Engineer: The target is a WbuC family cupin fold metalloprotein from Alteromonadaceae.

Target sequence: MDIKLFNNQMFAKLDESAKSSVRRRSNCNIHEDYQASVQRLFITLYPDSYVRPHKHVQYDKWEFFLMISGEIAFLLFDDSGVCTHRYHLSATGENKGLEIPSGVWHAAVPLEQPATFFEVKQGPYIAMDDKGFASWAPQEGDTSVPDFLARLKHIQPGESVGGL

Starting minibinder sequence: DFFGRIKEVMPMMTPKRRRQLRSLLNAIQQGLNIMAKKGKVSTDILLDIEDNYQDIIELMEEVLREKGLIQ

Modelled complex:
């Protein structure tokens, strides 16, 4: 019998992996492999982890997010990098999670502490290409990332990431 | 080398573990194909590839640990 418990040991290992990662984040995949029709994972992000704003270009690639711990700003953008929505998500606050349809520019930005959330998305896995990454956002590893991430943490609806 | 290590460990894997390995290798190949088609290197894609390589290393270490070949 293949019972998987989501217990404190699992989350502690995930946190240790995220903390020691160059990207300052890590996944615990629950799905058996990338071909699974429903992909389920936990992800822990540290506050300095930069997840480049992106969208899923494939038809009907919805994504579901539910907070386990910590807090994030979940941001939506238009094609030009203007913030259209900001949701404060936390396990203990008013907004615990959300679901987005395919084709929506989004970013998950951890606030002051590491954040862990549960993600469910339509499979199979498809590697992100240039069309899925926002051209107005720096590549991961770019020297401008710390300043850009700081702007994302405070950006409000109606404001642009570029300001120009 | 990395692929040599895979050839050594793969016979010890269950069918489930082999499917996981294959999907990780396919994800790496997808990233490489995207950069080849565009004719340019993407740091975002390279970091995703590196994460998939690390997942393969962890998968192989789990198999070896289960067989008592490492701690």
């Amino acid at each position: 019998m293949d019972i998987k418990l989501f217990n404190n040991q699992m989350f502690a290992k995930l946190d240790e992996s995220a903390k020691s990662s160059v990207r300052r984040r890590s996944n615990c995949n629950i799905h058996e492999d990338y071909q699974a029709s429903v992909q389920r994972l936990f992800i822990t992000l540290y506050p300095d982890s930069y997840v480049r704003p992106h969208k899923h270009v494939q038809y009907d690639k919805w994504e579901f997010f539910l907070m386990i711990s910590g807090e994030i700003a979940f941001l939506l953008f238009d094609d030009s990098g203007v913030c259209t929505h900001r949701y404060h998500l936390s396990a203990t606050g008013e907004n615990k999670g959300l679901e987005i349809p395919s084709g929506v520019w989004h970013a998950a930005v951890p606030l002051e502490q590491p954040a862990t959330f549960f993600e469910v998305k339509q499979g199979p896995y498809i590697a992100m290409d240039d069309k899925g990454f926002a051209s107005w956002a720096p590549q991961e590893g770019d020297t401008s990332v710390p300043d850009f991430l700081a702007r994302l943490k405070h950006i409000q609806p109606g404001e642009s990431v570029g300001g120009l | 080398d990395f692929f040599g290590r895979i050839k050594e460990v793969m016979p010890m894997m269950t069918p489930k573990r082999r499917r996981q390995l294959r999907s990780l290798l396919n994800a790496i190949q997808q990233g490489l194909n995207i950069m080849a088609k565009k004719g340019k290197v993407s740091t975002d894609i390279l970091l995703d590839i590196e994460d998939n390589y690390q997942d393969i290393i962890e998968l192989m270490e789990e198999v070896l640990r289960e067989k008592g070949l490492i701690q």

Analyst: Every structure and binding outcome here is a prediction from modelled complexes, not a measurement.

Engineer: Might a binder mutant with Lys16 to His, Thr43 to Gly and Asp44 to Met be expected to bind more poorly?

Analyst: Yes, far poorer binding is expected, and no reliable complex emerges. The mutations remove the charges that pair Lys16 with target Asp2 and Asp44 with target Arg52, while glycine may loosen the binder's third helix. Any of these could contribute. The starting design remains the running best.

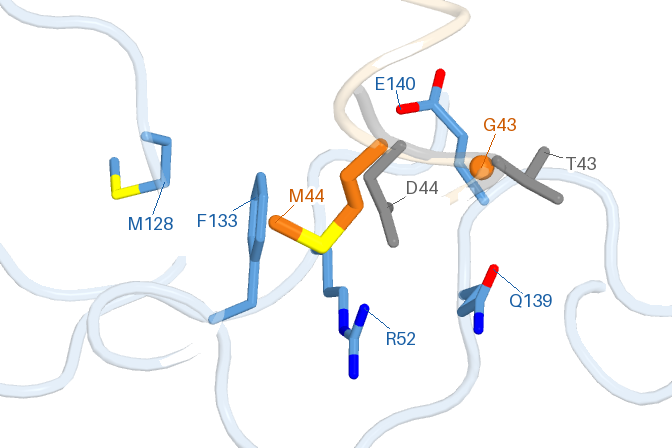
Asp44 to Met and Thr43 to Gly, overlaid on the earlier pose near target Arg52, Phe133, Gln139 and Glu140, with old side chains gray, new ones orange and target residues blue. Only one of the repeated predictions is pictured each time, with dashes for its possible hydrogen bonds; only those that persist from model to model count as bonds in the text.

Engineer: Does combining Gln20 to Lys, Ser42 to Asn and Asn52 to Phe reduce binding?

Analyst: No, it greatly increases predicted binding. In the third helix, Asn52 hydrogen bonds to target Tyr34, whereas Phe52 rests against both Tyr34 and Tyr125. Lys20 gives up a hydrogen bond to the backbone of target Glu32, and loop residue Asn42 only grazes the target. Aromatic packing is the likeliest explanation, though it is not tested alone. All three mutations carry forward.

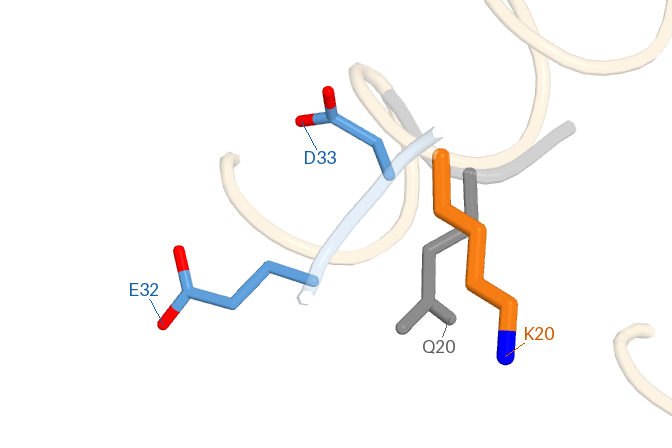
Gln20 to Lys beside target Glu32 and Asp33.

Engineer: Sort Lys16 to Phe, Arg19 to Lys and Lys38 to Arg, taken together, as stronger, weaker or unchanged.

Analyst: Weaker, by prediction. Along the second helix, Lys19 gains a salt bridge to target Asp33, and Arg38 reaches target Asp129 as well as Asp130. Phe16, however, loses the lysine's bridges to target Asp2 and Glu32, which may outweigh those gains. The running best stands.

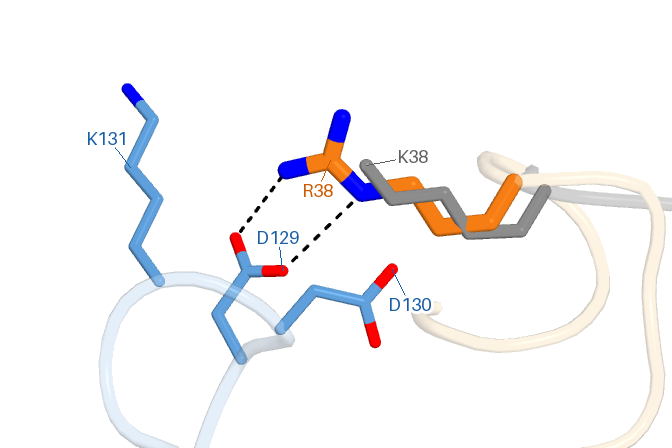
Lys38 to Arg with target Asp129, Asp130 and Lys131.

Engineer: How does a mutant with Arg19 to Glu, Lys38 to Arg and Leu47 to Trp compare with the running best?

Analyst: Its predicted affinity falls far short. Glu19 puts a negative charge near target Asp33, and Arg38 moves its salt bridge from target Asp130 to Asp129, close to the positive Lys131. Trp47 touches more of the target but loses a backbone hydrogen bond to target Arg23. Repulsion between like charges is a plausible cause.

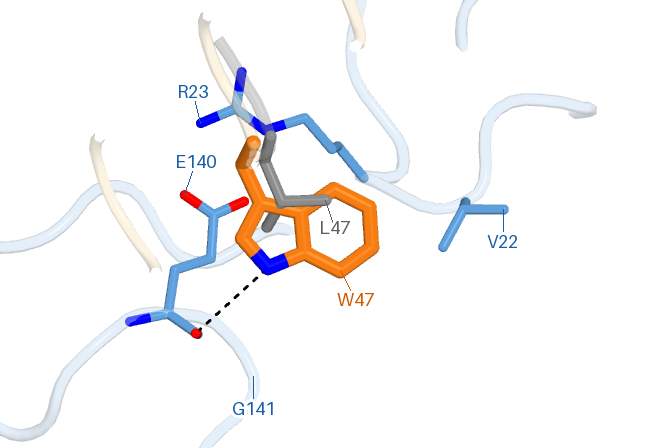
Leu47 to Trp among target Val22, Arg23 and Glu140.

Engineer: Determine whether binding rises after Gly31 to Ser, Lys38 to Leu and Lys40 to Gly.

Analyst: No, predicted binding falls. Leu38 replaces a salt bridge to target Asp130 with simple packing. Position 31 only brushes target Ala127 either way, and loop position 40 has no lasting contact before or after. The lost charges or altered backbone flexibility could be responsible.

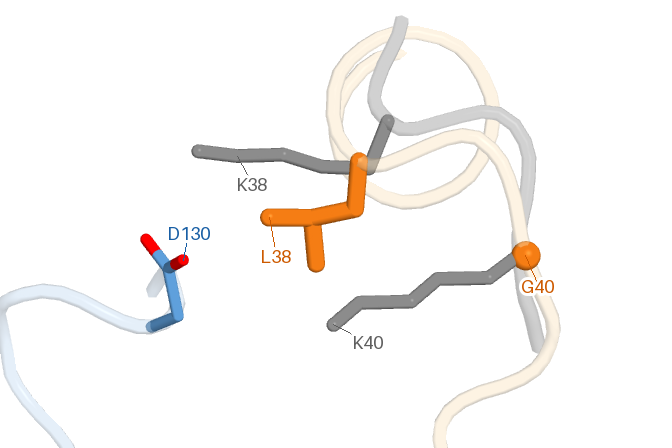
Lys38 to Leu and Lys40 to Gly near target Asp130.

Engineer: Might Arg19 to Ile, Leu24 to Phe and Lys40 to Tyr be expected to weaken binding?

Analyst: Yes, much weaker binding is expected, with no dependable placement of the binder. Of the original residues, only Leu24 makes a firm contact, against target Tyr34. A larger ring may not fit there, although the mutant also sheds two positive charges.

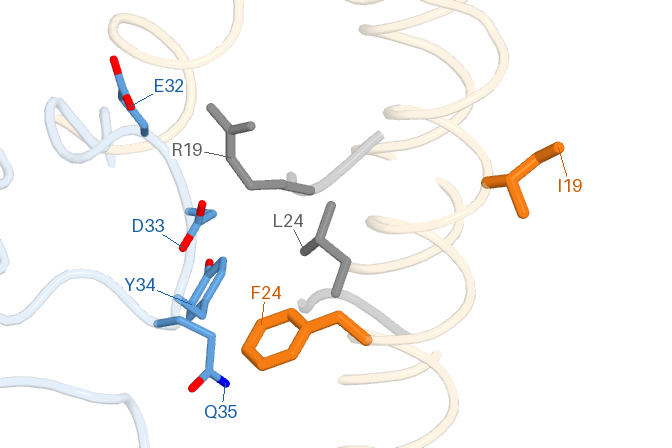
Arg19 to Ile and Leu24 to Phe, overlaid on the earlier pose beside target Glu32, Asp33 and Tyr34.

Engineer: Do Gln30 to Glu, Ile34 to Arg and Lys38 to His reduce binding?

Analyst: Yes, they sharply reduce modelled binding. Glu30 keeps the hydrogen bond to the backbone of target Ala127, Arg34 adds a salt bridge to target Asp129, and His38 trades its bridge to target Asp130 for packing and a hydrogen bond to Asp129. These contacts do not explain so large a drop.

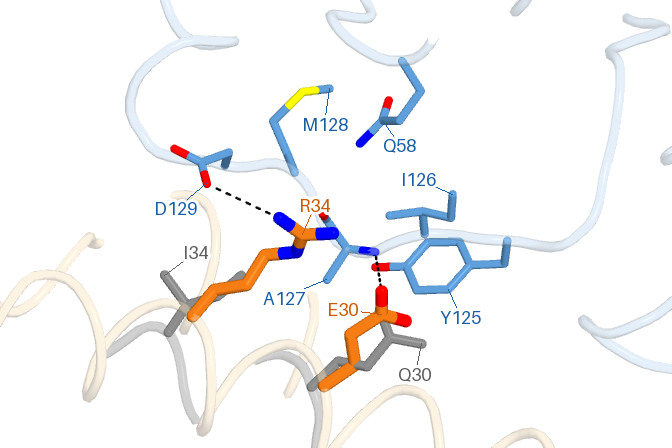
Ile34 to Arg and Gln30 to Glu along target Ile126, Ala127 and Asp129.

Engineer: Classify the mutant with Lys16 to Arg, Lys38 to Leu and Asp55 to Glu: stronger, weaker or no change.

Analyst: Stronger, as predicted. Asp55 hardly reaches target Tyr34, but glutamate, one carbon longer, hydrogen bonds to it and lies against it. Arg16 preserves the salt bridges to target Asp2 and Glu32. Leu38 again gives up the bridge to target Asp130, as it does in an earlier, weaker mutant, so the longer reach at 55 is the more persuasive explanation. All three join the running best.

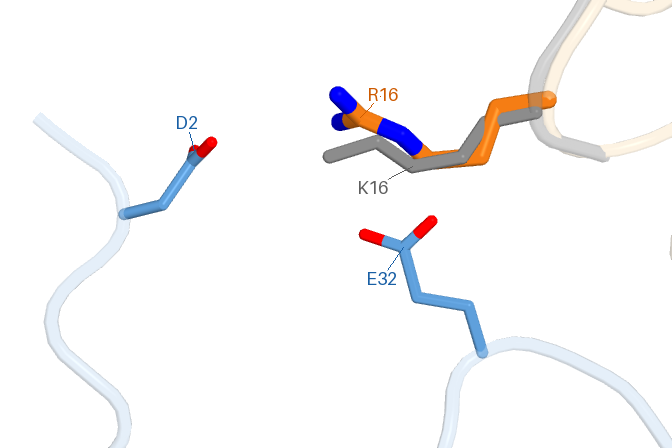
Lys16 to Arg with target Asp2 and Glu32.

Engineer: I would like to know how Leu47 to Trp, Asp51 to His and Phe52 to His compare with the running best.

Analyst: Together they fall well below it in computed affinity. His51 loses the salt bridge to target Arg23, and Trp47 again loses the backbone hydrogen bond to that residue. His52 hydrogen bonds to target Tyr34 and Tyr125, but burying a more polar ring costs interactions with water, so extra bonds need not help.

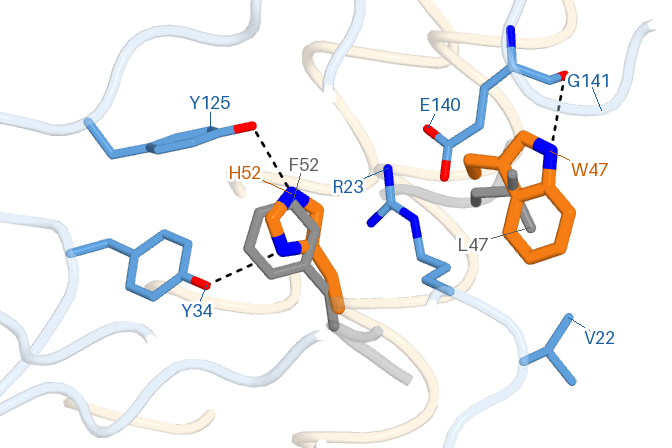
Leu47 to Trp and Phe52 to His with target Arg23, Tyr34, Tyr125 and Glu140.

Engineer: Determine whether Leu38 to Ile, Asp44 to Lys and Glu55 to Arg raise binding.

Analyst: No, predicted binding drops steeply, and the binder's position becomes uncertain. Asp44 pairs with target Arg52, so a lysine there would probably be repelled. The second charge reversal, at 55, may also disturb the contact with target Tyr34.

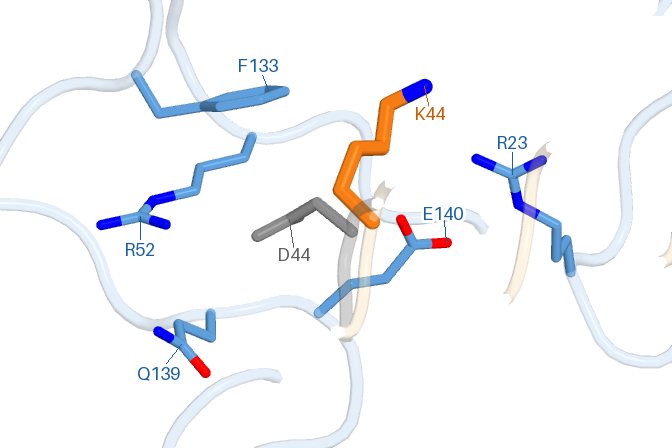
Asp44 to Lys among target Arg23, Arg52, Phe133 and Glu140.

Engineer: Might the mutant with Lys20 to Arg, Gln30 to Leu and Ile45 to Val bind more poorly?

Analyst: Yes, it is expected to bind far more poorly, and it has no convincing docked arrangement. The mutations at 20 and 45 are conservative, whereas leucine cannot reproduce the Gln30 side chain's hydrogen bond to the backbone of target Ala127. That makes position 30 the main suspect.

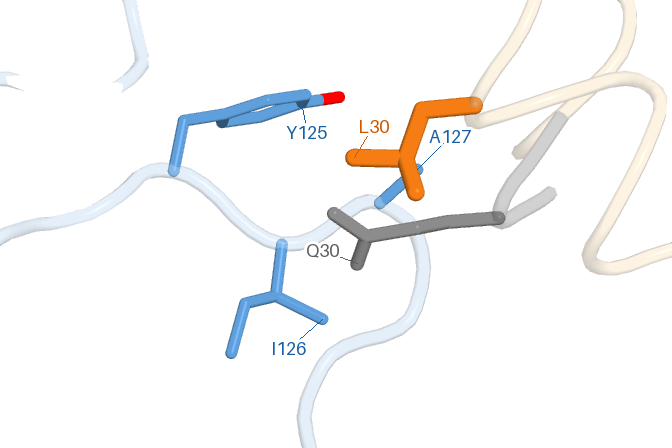
Gln30 to Leu beside target Tyr125, Ile126 and Ala127.

Engineer: Does the combination of Arg16 to Gln, Ala27 to Val and Phe52 to Tyr reduce binding?

Analyst: Yes, it reduces predicted binding. Gln16 hydrogen bonds to target Glu32 but forfeits both salt bridges. Val27 adds packing against target Tyr34, and Tyr52 adds a hydrogen bond to target Tyr125. As with Phe16, losing the positive charge may cost more than the new contacts return.

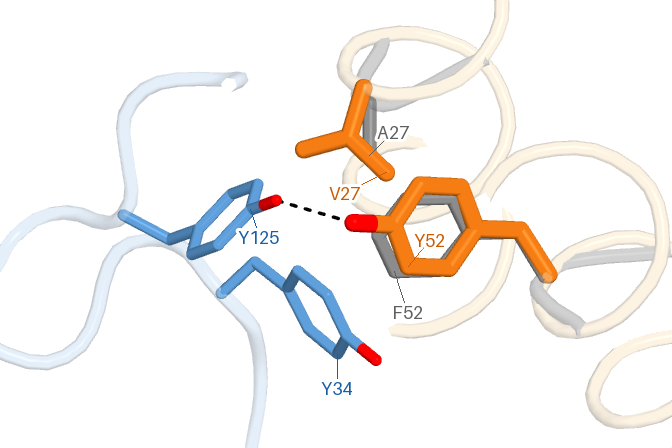
Phe52 to Tyr and Ala27 to Val with target Tyr34 and Tyr125.

Engineer: Which bin fits Thr14 to Ser, Val41 to Lys and Ile56 to Val: stronger, weaker or no change?

Analyst: Essentially no change is predicted. Positions 14 and 56 make no persistent contact, and loop position 41 only skims target Gln139 with either side chain. Binder Arg16 loses its bridge to target Asp2, suggesting that this particular pairing is dispensable. The mutations are not kept.

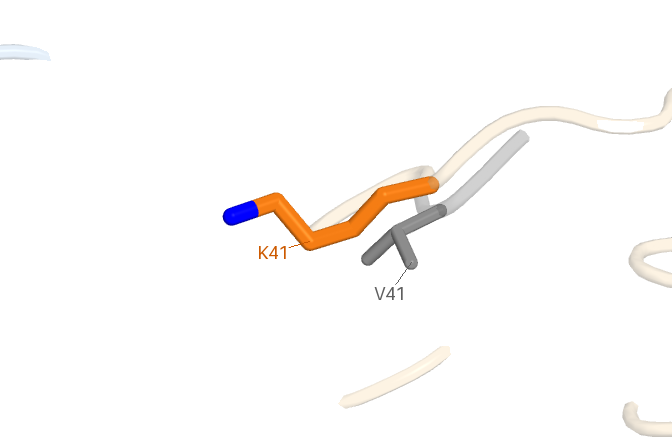
Val41 to Lys, with no target residue near enough to be drawn.

Engineer: How does affinity with Gln30 to Gly, Ile34 to Met and Phe52 to Lys compare with the running best?

Analyst: It is predicted to fall far short, with no trustworthy complex to inspect. Three contacts are altered at once: the Gln30 hydrogen bond to target Ala127, Ile34 against target Ala127 and Asp129, and the Phe52 ring against the target's tyrosine pair. Glycine may also destabilize the second helix.

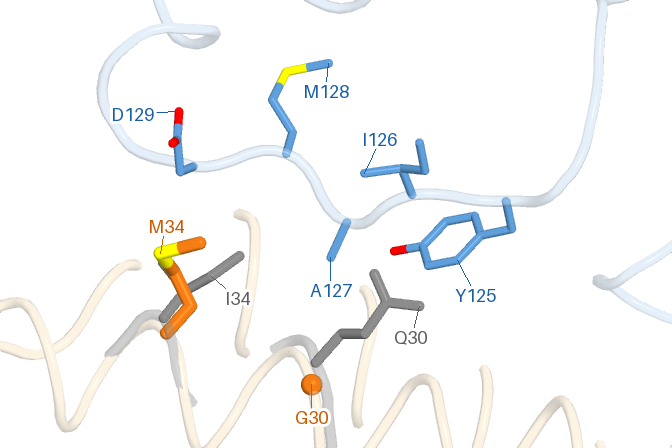
Ile34 to Met and Gln30 to Gly, overlaid on the earlier pose along target Tyr125 through Asp129.

Engineer: Determine whether binding rises with Arg19 to His, Ser23 to Tyr and Phe52 to Ile.

Analyst: No, computed binding falls a long way, and no clear binding mode appears. Ser23 sits closely against target Asp33 and Tyr34, hydrogen bonding to the latter's backbone, so tyrosine may be too large. Ile52 stays hydrophobic but lacks a flat ring to lay against the target's tyrosines.

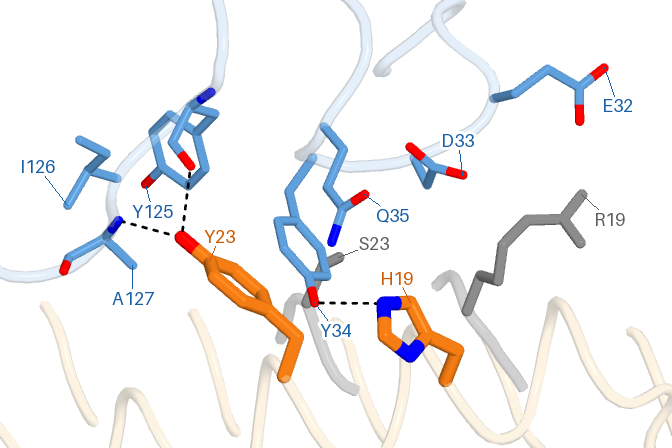
Ser23 to Tyr and Arg19 to His near target Glu32, Asp33, Tyr34 and Tyr125.

Engineer: Might poorer binding be expected from Lys20 to Asn, Gln30 to Tyr and Thr43 to Ser?

Analyst: Yes, much poorer binding is expected. Tyr30 still touches target Ala127 but loses the hydrogen bond, Asn20 retreats from target Asp33, and Ser43 drops a backbone bond to target Gln139. Binder Ser23 and Ala27 lose contacts too, suggesting that the second helix sits less snugly.

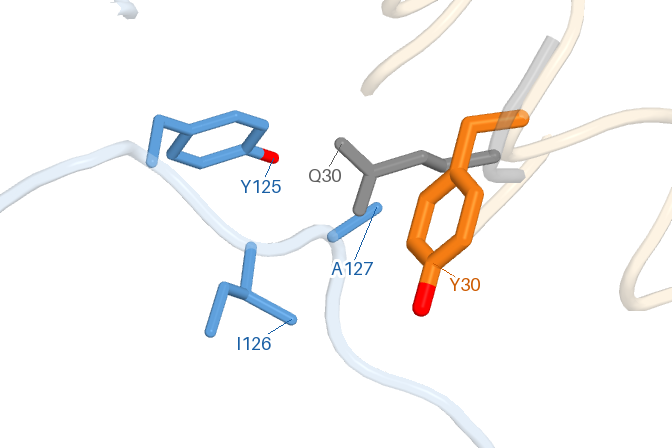
Gln30 to Tyr beside target Tyr125, Ile126 and Ala127.

Engineer: Do Ala27 to Val, Asp51 to Arg and Glu55 to Asp reduce binding?

Analyst: Yes, the predicted reduction is large. Arg51 loses the salt bridge to target Arg23, binder Leu47 loses its backbone bond to the same residue, and the shorter Asp55 scarcely reaches target Tyr34. Val27 again adds packing on that tyrosine, apparently without making up the difference.

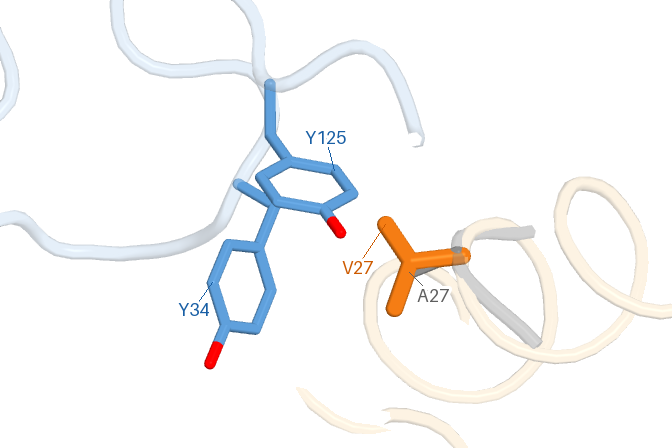
Ala27 to Val with target Tyr34 and Tyr125.

Engineer: Sort the mutant with Ser23 to Leu, Thr43 to Tyr and Leu47 to Thr as stronger, weaker or unchanged.

Analyst: Far weaker in prediction, with its placement unresolved. Bulky residues replace Ser23 and Thr43, which hydrogen bond to target Tyr34 and to target Gln139 and Glu140, respectively. Thr47 also offers less surface than leucine to target Arg23 and Glu140. Crowding and lost packing are both plausible.

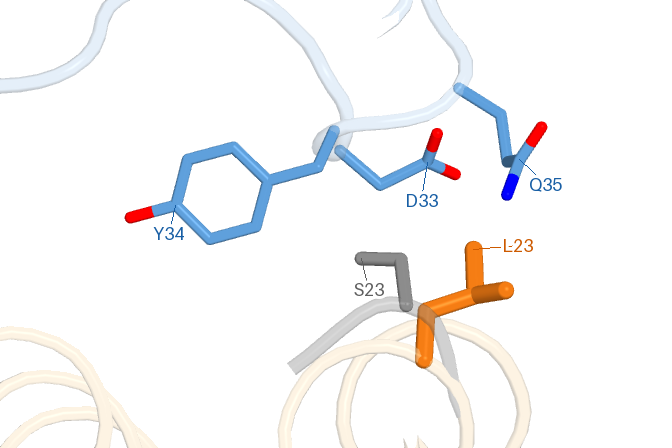
Ser23 to Leu beside target Asp33, Tyr34 and Gln35.

Engineer: Which design is best overall?

Analyst: The one combining Gln20 to Lys, Ser42 to Asn and Asn52 to Phe with Lys16 to Arg, Lys38 to Leu and Asp55 to Glu. It is predicted to bind far better than the start, through a confidently modelled interface.

Final sequence: DFFGRIKEVMPMMTPRRRRKLRSLLNAIQQGLNIMAKLGKVNTDILLDIEDFYQEIIELMEEVLREKGLIQ

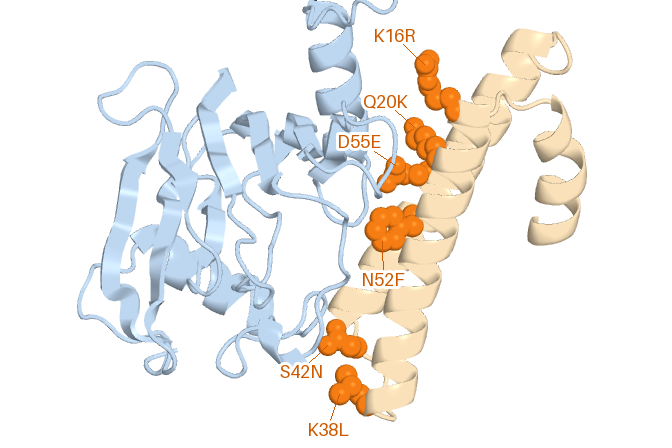
The whole final complex, with the target pale blue, the binder pale orange and side chains that differ from the start as orange spheres.

Engineer: What does this target want from a binder?

Analyst: Because the mutations come in groups, each position's role is an inference. The predictions favor covering target Tyr34 and Tyr125 from two helices, with phenylalanine at binder position 52, leucine at 24, small residues at 23 and 27, and a glutamate at 55 long enough to hydrogen bond.

They also favor matched charges: a positive residue at binder position 16 for target Glu32, Asp44 for target Arg52, and Asp48 and Asp51 for target Arg23, although Asp48 is never varied. Binder Gln30 and Thr43 supply hydrogen bonds to the target's backbone, while Ile34 and Leu47 provide medium-sized hydrophobic packing.

The predictions disfavor reversing the binder's interface acids, neutralizing position 16, putting an acid at 19, removing the amide at 30, and adding bulk at 23, 24, 43 or 47. Extra contacts alone are a poor guide, since several mutants gain them and are still predicted to bind more weakly.